# Residue replacements in a nanobody against a Cytophagales DNA-binding protein

Target, a DNA-binding protein from Cytophagales: MLHLLKKAQTGVRTREDVYTEFKTLVNMSPLELENWLETKTSRTPGQDTCESELVIDKKISRKLIKILLKKKIMLTKGEYECMDTIVNHINQLYNHKPTNDILVSNWRYALMNLGHDPLKVLEN

Starting nanobody binder, numbered sequentially like the target: QVQLQESGGGLVQAGGSLRLSCVASGRTFSNDPMVWFRQAPGKERKFVAAIWKRYTEYAESVKGRFTISRDNAKNTVHLQMNSLKPEDTAVYYCHSKDFQEGFDYWGKGTQVTVSS

A model of the two together, with the target as the first chain:
Amino acid sequence: MLHLLKKAQTGVRTREDVYTEFKTLVNMSPLELENWLETKTSRTPGQDTCESELVIDKKISRKLIKILLKKKIMLTKGEYECMDTIVNHINQLYNHKPTNDILVSNWRYALMNLGHDPLKVLEN
Amino acid sequence: QVQLQESGGGLVQAGGSLRLSCVASGRTFSNDPMVWFRQAPGKERKFVAAIWKRYTEYAESVKGRFTISRDNAKNTVHLQMNSLKPEDTAVYYCHSKDFQEGFDYWGKGTQVTVSS
């Protein structure tokens, strides 16, 4: 499951590599993500100073929705850079995966702010 | 007024079984996670099991012995506990997270005591 993520962290990635990895990791639809970001729970990651690695810049979440609504051919250089940043951030968060209590964790909520729900990986 | 009420606790011999129930009232919880925690005397509250939609999660110490399930029509979550051990002795708490408003709801707990 994580072997593609390890490769992306250790090497120079082409745009095609970034796109493929992004489409693998970002598993929430634009509608799911929009609805999630409207919840108060989506704002809780990073409110505790001991969890500073969970802070997600809301500008990134907004750009993510825009990217998800575009056809691949319409993606700009800046959007590929944003996708690369999102992929790297998701991989970095997996270094801090809790051993249990995932469903109601700030770790999961931070990942969902990046368009990735880890529960979908566990099921399908 | 939102309430979570646990039931089904009691005294049981090691190797035995119990079924806990948590009935929710005051709102529908079908789209929210439902979680069981337990707390032994003098210990921190520990995660046991959780259910959200079709997804379940179990603490390693209870995998294969405990099963969480949900009856949305009755707004109820269950914890089937088999092959009980003295180490499972604790007060078991039902918890729900309202994702929309960010509230946490807790039941009052039910005692489970497993004798050797």

All structures and effects on binding described here are computed predictions, not measurements.

1. The first variant changes binder Arg54 to Leu in CDR2 and Phe99 to Leu in CDR3. Arg54 forms a salt bridge with target Glu123, while Phe99 rests against target Trp36, Thr41 and Tyr109 and hydrogen-bonds to Thr41 through its backbone. The predicted verdict is strongly destabilizing for binding, and the starting sequence remains the working design. No reliable bound arrangement emerges. Losing the charge, the aromatic ring or both could be responsible.

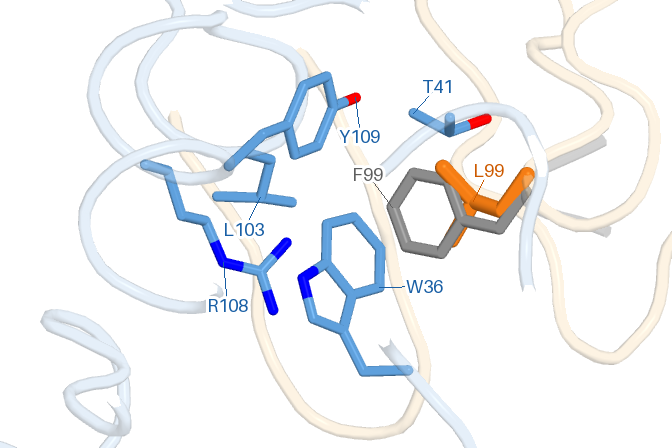
Binder Phe99 to Leu near target Trp36, Thr41 and Tyr109, with the old side chain gray, the new one orange and target residues blue. Each close-up shows one of several predicted models, with close polar atoms joined by dashes; the text goes by what most predictions agree on, which may be fewer bonds.

2. Binder Glu57 (CDR2) goes to Trp and Gly102 (CDR3) to Gln. Glu57 hydrogen-bonds to the backbone of the target loop at Asp101, Ile102 and Leu103, whereas Gly102 only grazes target Lys40 and Thr41. Introducing the pair brings a steep decline in predicted binding, and neither is kept. The nanobody cannot be placed with confidence. Trp lacks the carboxylate that accepts backbone hydrogen bonds, and Gln may crowd its surroundings, but their effects cannot be separated.

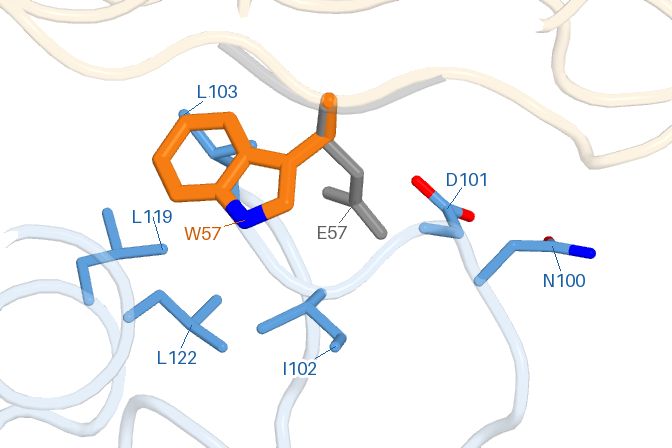
Binder Glu57 to Trp beside target Asp101, Ile102 and Leu103, with the variant laid onto the earlier design's pose.

3. Binder Trp52, a CDR2 residue lying against target Leu103, Arg108 and Leu119, changes to Glu. Given this replacement, the variant is expected to surpass the working design in binding, and it takes over that role. Glu52 still touches both leucines and adds a salt bridge with Arg108. Among other shifts, binder Tyr55 gains contact with target Leu103 and Leu122. Pairing the arginine's charge probably suits this site better than covering it with a large ring.

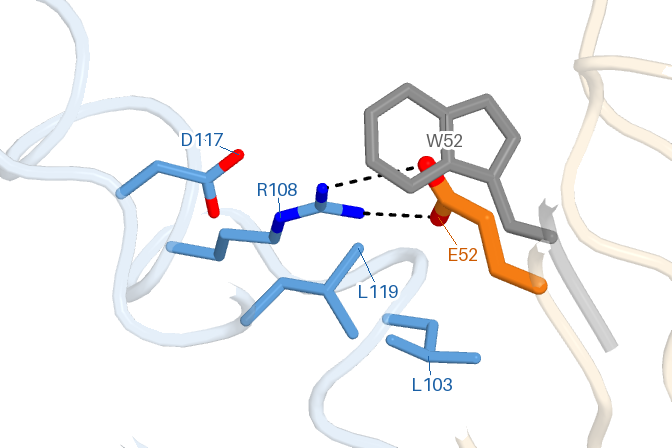
Binder Trp52 to Glu among target Leu103, Arg108 and Leu119.

4. Binder Gly102, at the fringe of target Lys40 and Thr41, changes to Leu. This is predicted to be strongly destabilizing for binding, so Gly stays. No dependable pose is found. Glycine's scant contacts do not explain so large a loss, but CDR3 may need its small size or its access to backbone angles that other residues disfavor.

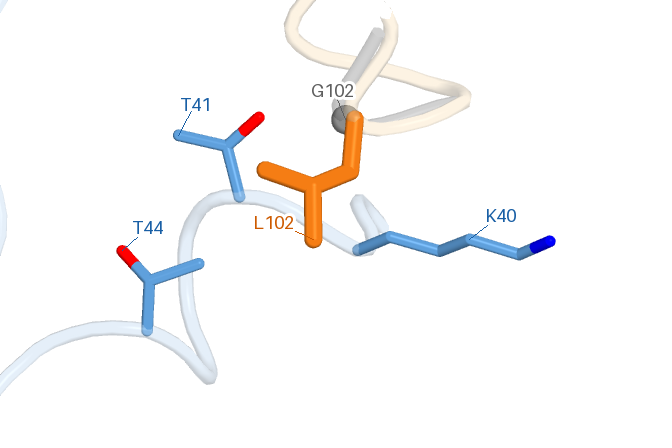
Binder Gly102 to Leu near target Lys40, Thr41 and Thr44.

5. Binder Lys53 in CDR2, which has no persistent contact with the target, changes to Arg. The replacement yields an improvement in predicted binding and enters the working design. Arg53 lies against target Leu119 and forms a salt bridge with Glu123. Since the charge is unchanged, the gain probably comes from the longer reach and broad, flat guanidinium group of arginine.

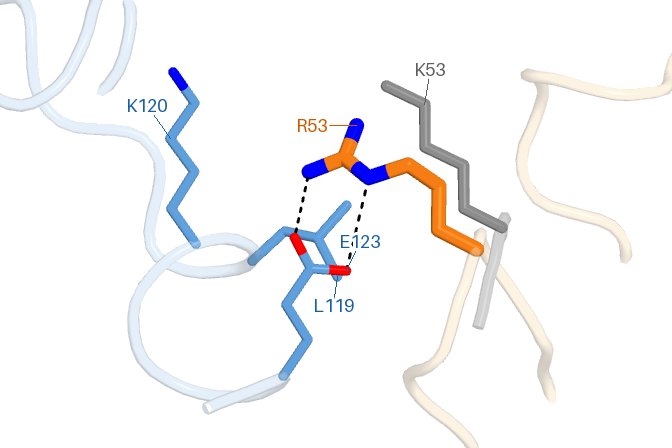
Binder Lys53 to Arg near target Leu119, Lys120 and Glu123.

6. This variant changes binder Tyr55 to His and Phe99 to Ile. Tyr55, in CDR2, covers target Ile102, Leu103, Leu119 and Leu122, and Phe99 sits against target Trp36, Thr41 and Tyr109. The variant is expected to fall short of the working design in binding and is set aside. His55 touches only target Leu119 and Glu123, and binder Glu52 and Arg53 both lose Leu119. Ile99 keeps the contacts of Phe and adds target Thr39. Poorer coverage of the leucines by the smaller, more polar His is a plausible cause, although Ile may contribute.

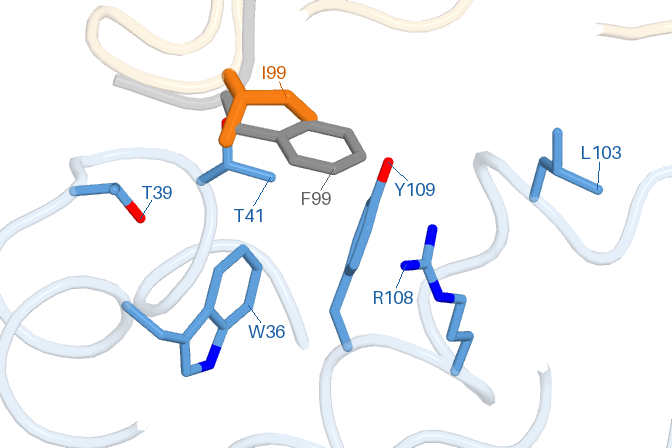
Binder Phe99 to Ile near target Trp36, Thr39, Thr41 and Tyr109.

7. In CDR3, binder Gln100 goes to Arg and Phe103 to Lys. Gln100 touches target Thr39 and shares a backbone hydrogen bond with target Lys40, while Phe103 makes no lasting contact. The pair is predicted to be stabilizing for binding, and both are carried forward. Arg100 keeps the backbone bond but loses Thr39, and Lys103 also stays clear of the target. Elsewhere, binder Tyr55 gains target Glu123 and binder Lys97 loses target Thr41. These contacts do not account for the gain, and neither replacement can be credited alone.

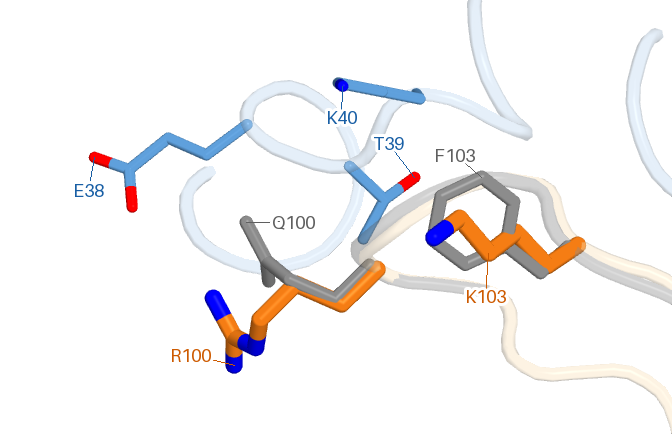
Binder Gln100 to Arg and Phe103 to Lys, shown with target Glu38, Thr39 and Lys40.

8. Binder Ala50 (CDR2) changes to Asp and Gly102 to Ala. Ala50 just brushes target Leu103, as Gly102 does target Lys40 and Thr41. Together the replacements produce a sharp decline in predicted binding and are discarded. The variant has no confidently placed complex. Asp would put a charge beside a hydrophobic side chain, and even a methyl group may disturb CDR3 at position 102. Either could be the cause.

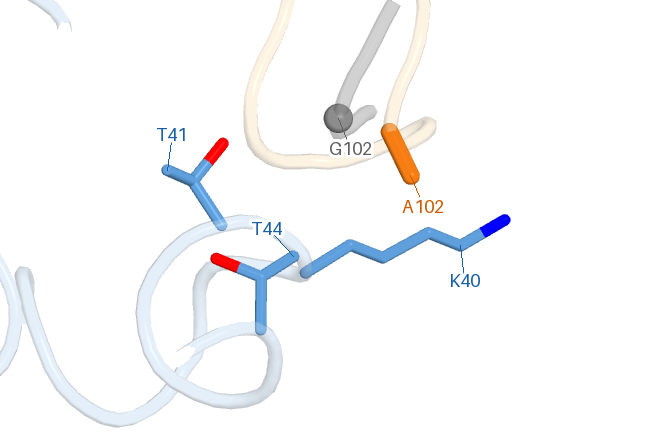
Binder Gly102 to Ala near target Lys40, Thr41 and Thr44, with the variant superposed on the earlier design's pose.

9. Binder Phe99, whose ring meets target Trp36, Thr41 and Tyr109, changes to Pro. The variant is expected to fall far short of the working design in binding, so Phe is retained. Backbone hydrogen bonding to Thr41 persists, but position 99 loses its packing against all three residues. Binder Lys97 picks up Thr41 and Tyr109, apparently without compensating. The backbone bonds therefore seem insufficient without a sizeable hydrophobic side chain, and proline may also constrain the loop.

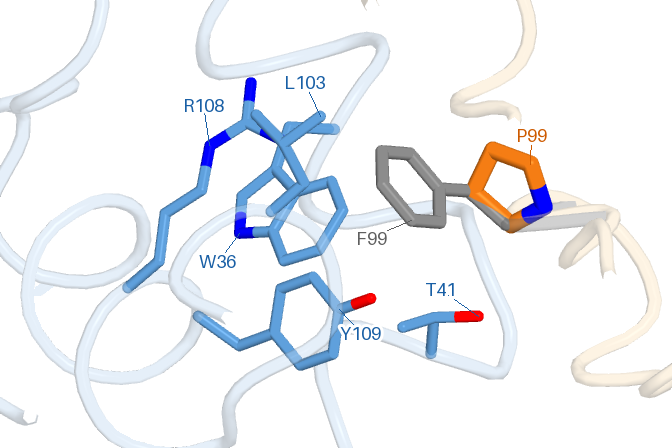
Binder Phe99 to Pro near target Trp36, Thr41 and Tyr109.

10. Binder Ala50, in marginal contact with target Leu103, changes to Gly. The prediction is destabilizing for binding, and Ala stays. Gly50 is similarly marginal, but binder Arg53 loses its contact with target Leu119. The methyl group may help hold the base of CDR2 in shape, an indirect role that the contacts alone cannot establish.

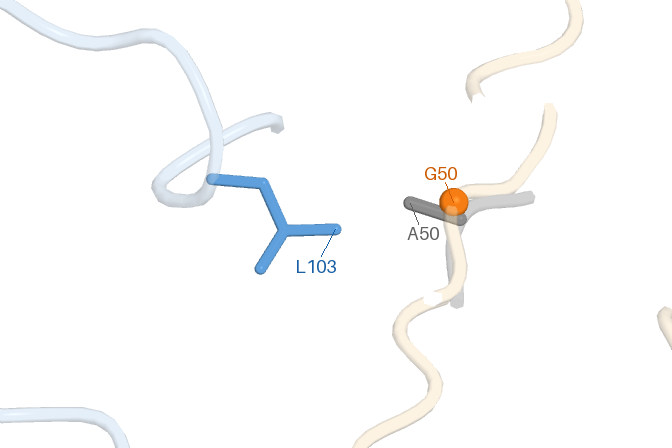
Binder Ala50 to Gly beside target Leu103.

11. Binder Glu52, which touches target Leu103 and Leu119 and pairs with Arg108, changes to Arg. Reversing the charge gives a large decline in predicted binding, and the working design keeps Glu. Arg52 still meets both leucines but brings a positive charge close to Arg108. It also forms a salt bridge with target Glu123, while binder Arg53 loses both Glu123 and Leu119. Repulsion and displacement of the neighboring arginine probably outweigh the new bridge, consistent with the benefit of an acid here in variant 3.

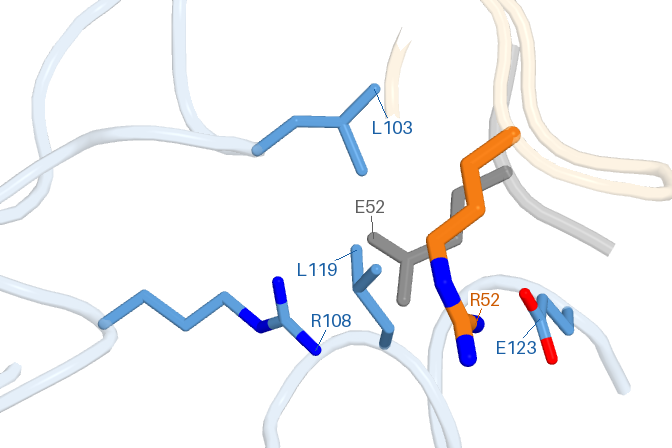
Binder Glu52 to Arg among target Leu103, Arg108, Leu119 and Glu123.

12. Binder Tyr55, now lying against target Leu103, Leu119, Leu122 and Glu123, changes to Phe. With this replacement the variant is expected to bind less well than the working design, and it is not adopted. Phe55 keeps the three leucines but no longer reaches Glu123, and binder Arg53 loses Leu119. The hydroxyl may provide a polar edge suited to the neighboring acid. Taken with variant 6, this suggests that both ring size and polarity matter.

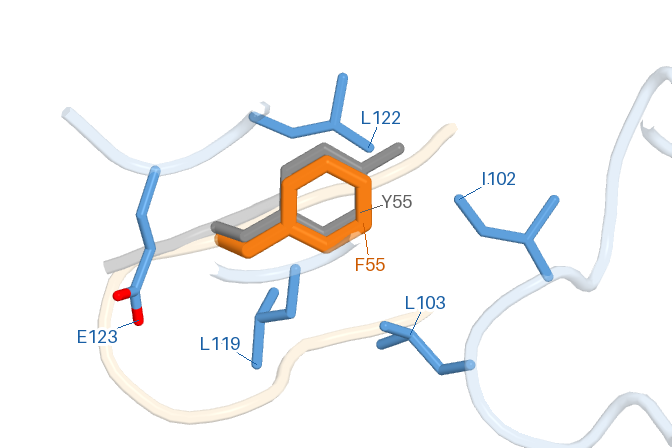
Binder Tyr55 to Phe near target Leu103, Leu119, Leu122 and Glu123.

13. Binder Ala50 goes to Val and Phe99 to Tyr. Ala50 skims target Leu103, and Phe99 occupies the patch formed by target Trp36, Thr41 and Tyr109. The combination is predicted to be strongly destabilizing for binding and is dropped. Val50 now presses against Leu103, and Tyr99 adds a hydrogen bond with target Arg108 to the contacts Phe made. However, binder Glu52 loses Leu103, and binder Phe47 and Glu57 lose target Asn100. Val may push the target loop away, or the Tyr hydroxyl may disturb the site around Arg108. Added local contacts need not mean a better overall fit.

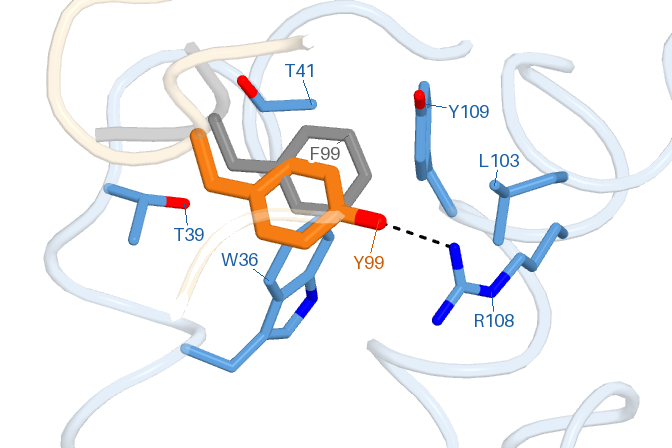
Binder Phe99 to Tyr near target Trp36, Thr41, Arg108 and Tyr109.

14. In CDR2, binder Ile51 changes to Gly and Arg53 to Met. Ile51 hardly meets target Leu103, whereas Arg53 touches target Leu119 and pairs with Glu123. The two replacements lead to a decline in predicted binding, and neither is kept. Gly51 remains peripheral, Met53 has no stable contact, and binder Tyr55 loses Glu123. Loss of the salt bridge would fit variant 5, though removing the Ile side chain may also loosen CDR2.

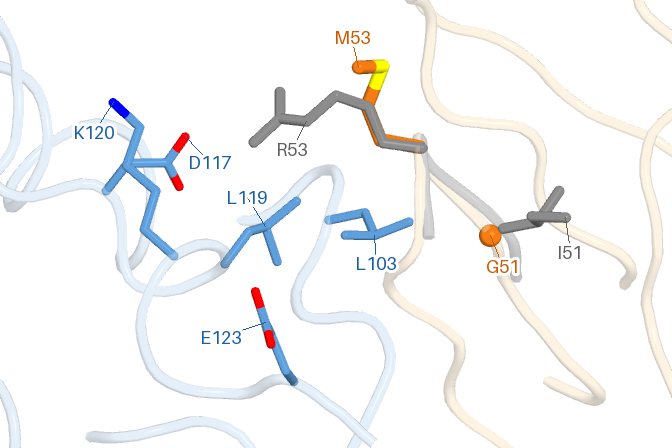
Binder Arg53 to Met and Ile51 to Gly, shown with target Leu103, Leu119 and Glu123.

15. Binder Lys97, a CDR3 residue resting on target Val104, changes to Gln. The variant is expected to bind far more weakly than the working design, which retains Lys. No trustworthy pose is obtained. The contact with Val104 hardly explains this, but the length or charge of lysine may help organize CDR3.

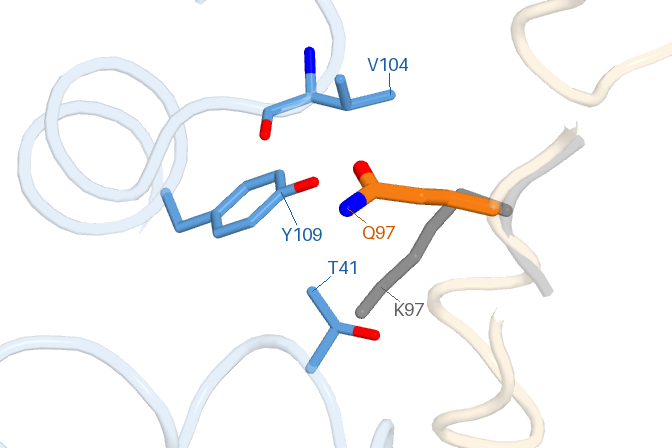
Binder Lys97 to Gln near target Thr41, Val104 and Tyr109, with the variant overlaid on the earlier design's pose.

16. Binder Arg54, by now only just touching target Glu123, changes to Thr. The predicted verdict is roughly neutral for binding, and the working design is unchanged. Thr54 hydrogen-bonds to Glu123 and binder Arg53 gains packing against it, while binder Tyr55 loses Glu123 and binder Phe37 loses target Asp101. These shifts may cancel. With Arg53 supplying the salt bridge, a positive charge at 54 appears dispensable.

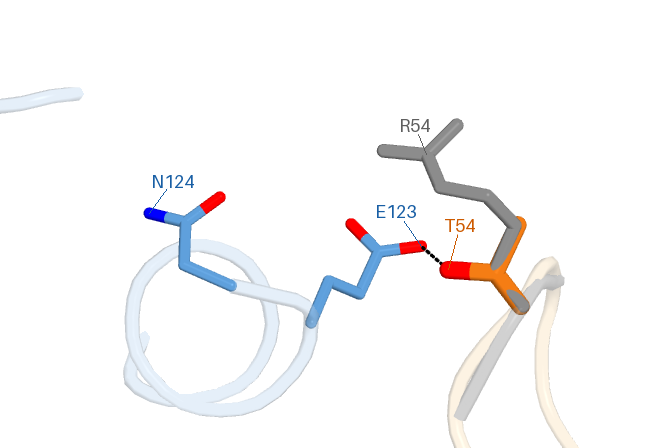
Binder Arg54 to Thr beside target Glu123 and Asn124.

The best design overall is variant 7, which carries Trp52 to Glu, Lys53 to Arg, Gln100 to Arg and Phe103 to Lys. It has a confidently modelled interface and is predicted to bind far better than the starting nanobody.

Final sequence: QVQLQESGGGLVQAGGSLRLSCVASGRTFSNDPMVWFRQAPGKERKFVAAIERRYTEYAESVKGRFTISRDNAKNTVHLQMNSLKPEDTAVYYCHSKDFREGKDYWGKGTQVTVSS

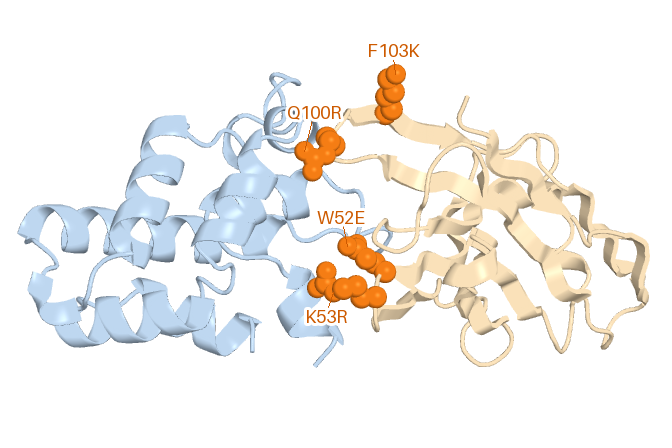
The whole final complex, with the target pale blue, the binder pale orange and side chains that differ from the start as orange spheres.

Against this target, the predictions favor a CDR2 that covers the leucines while pairing with the charges beside them. This means an acid at binder position 52 for target Arg108, Arg at 53 for target Glu123, and Tyr at 55 across target Leu103, Leu119 and Leu122. Binder Glu57 hydrogen-bonds to the backbone of target Asp101 and Ile102, with framework Phe37 and Phe47 resting on the same loop, although their individual importance is untested.

In CDR3, the predictions favor Phe99 against target Trp36, Thr41 and Tyr109, supported by backbone bonds from binder positions 99 and 100 to target Thr41 and Lys40, and by a salt bridge from binder Glu101 to Lys40. They also favor keeping binder Ala50, Lys97 and Gly102 despite their sparse contacts, whereas position 54 tolerates Thr. The clearest changes to avoid in the binder are a positive charge at 52, Phe at 55, Pro at 99, Gly at 50, Gln at 97 and a bulky side chain at 102.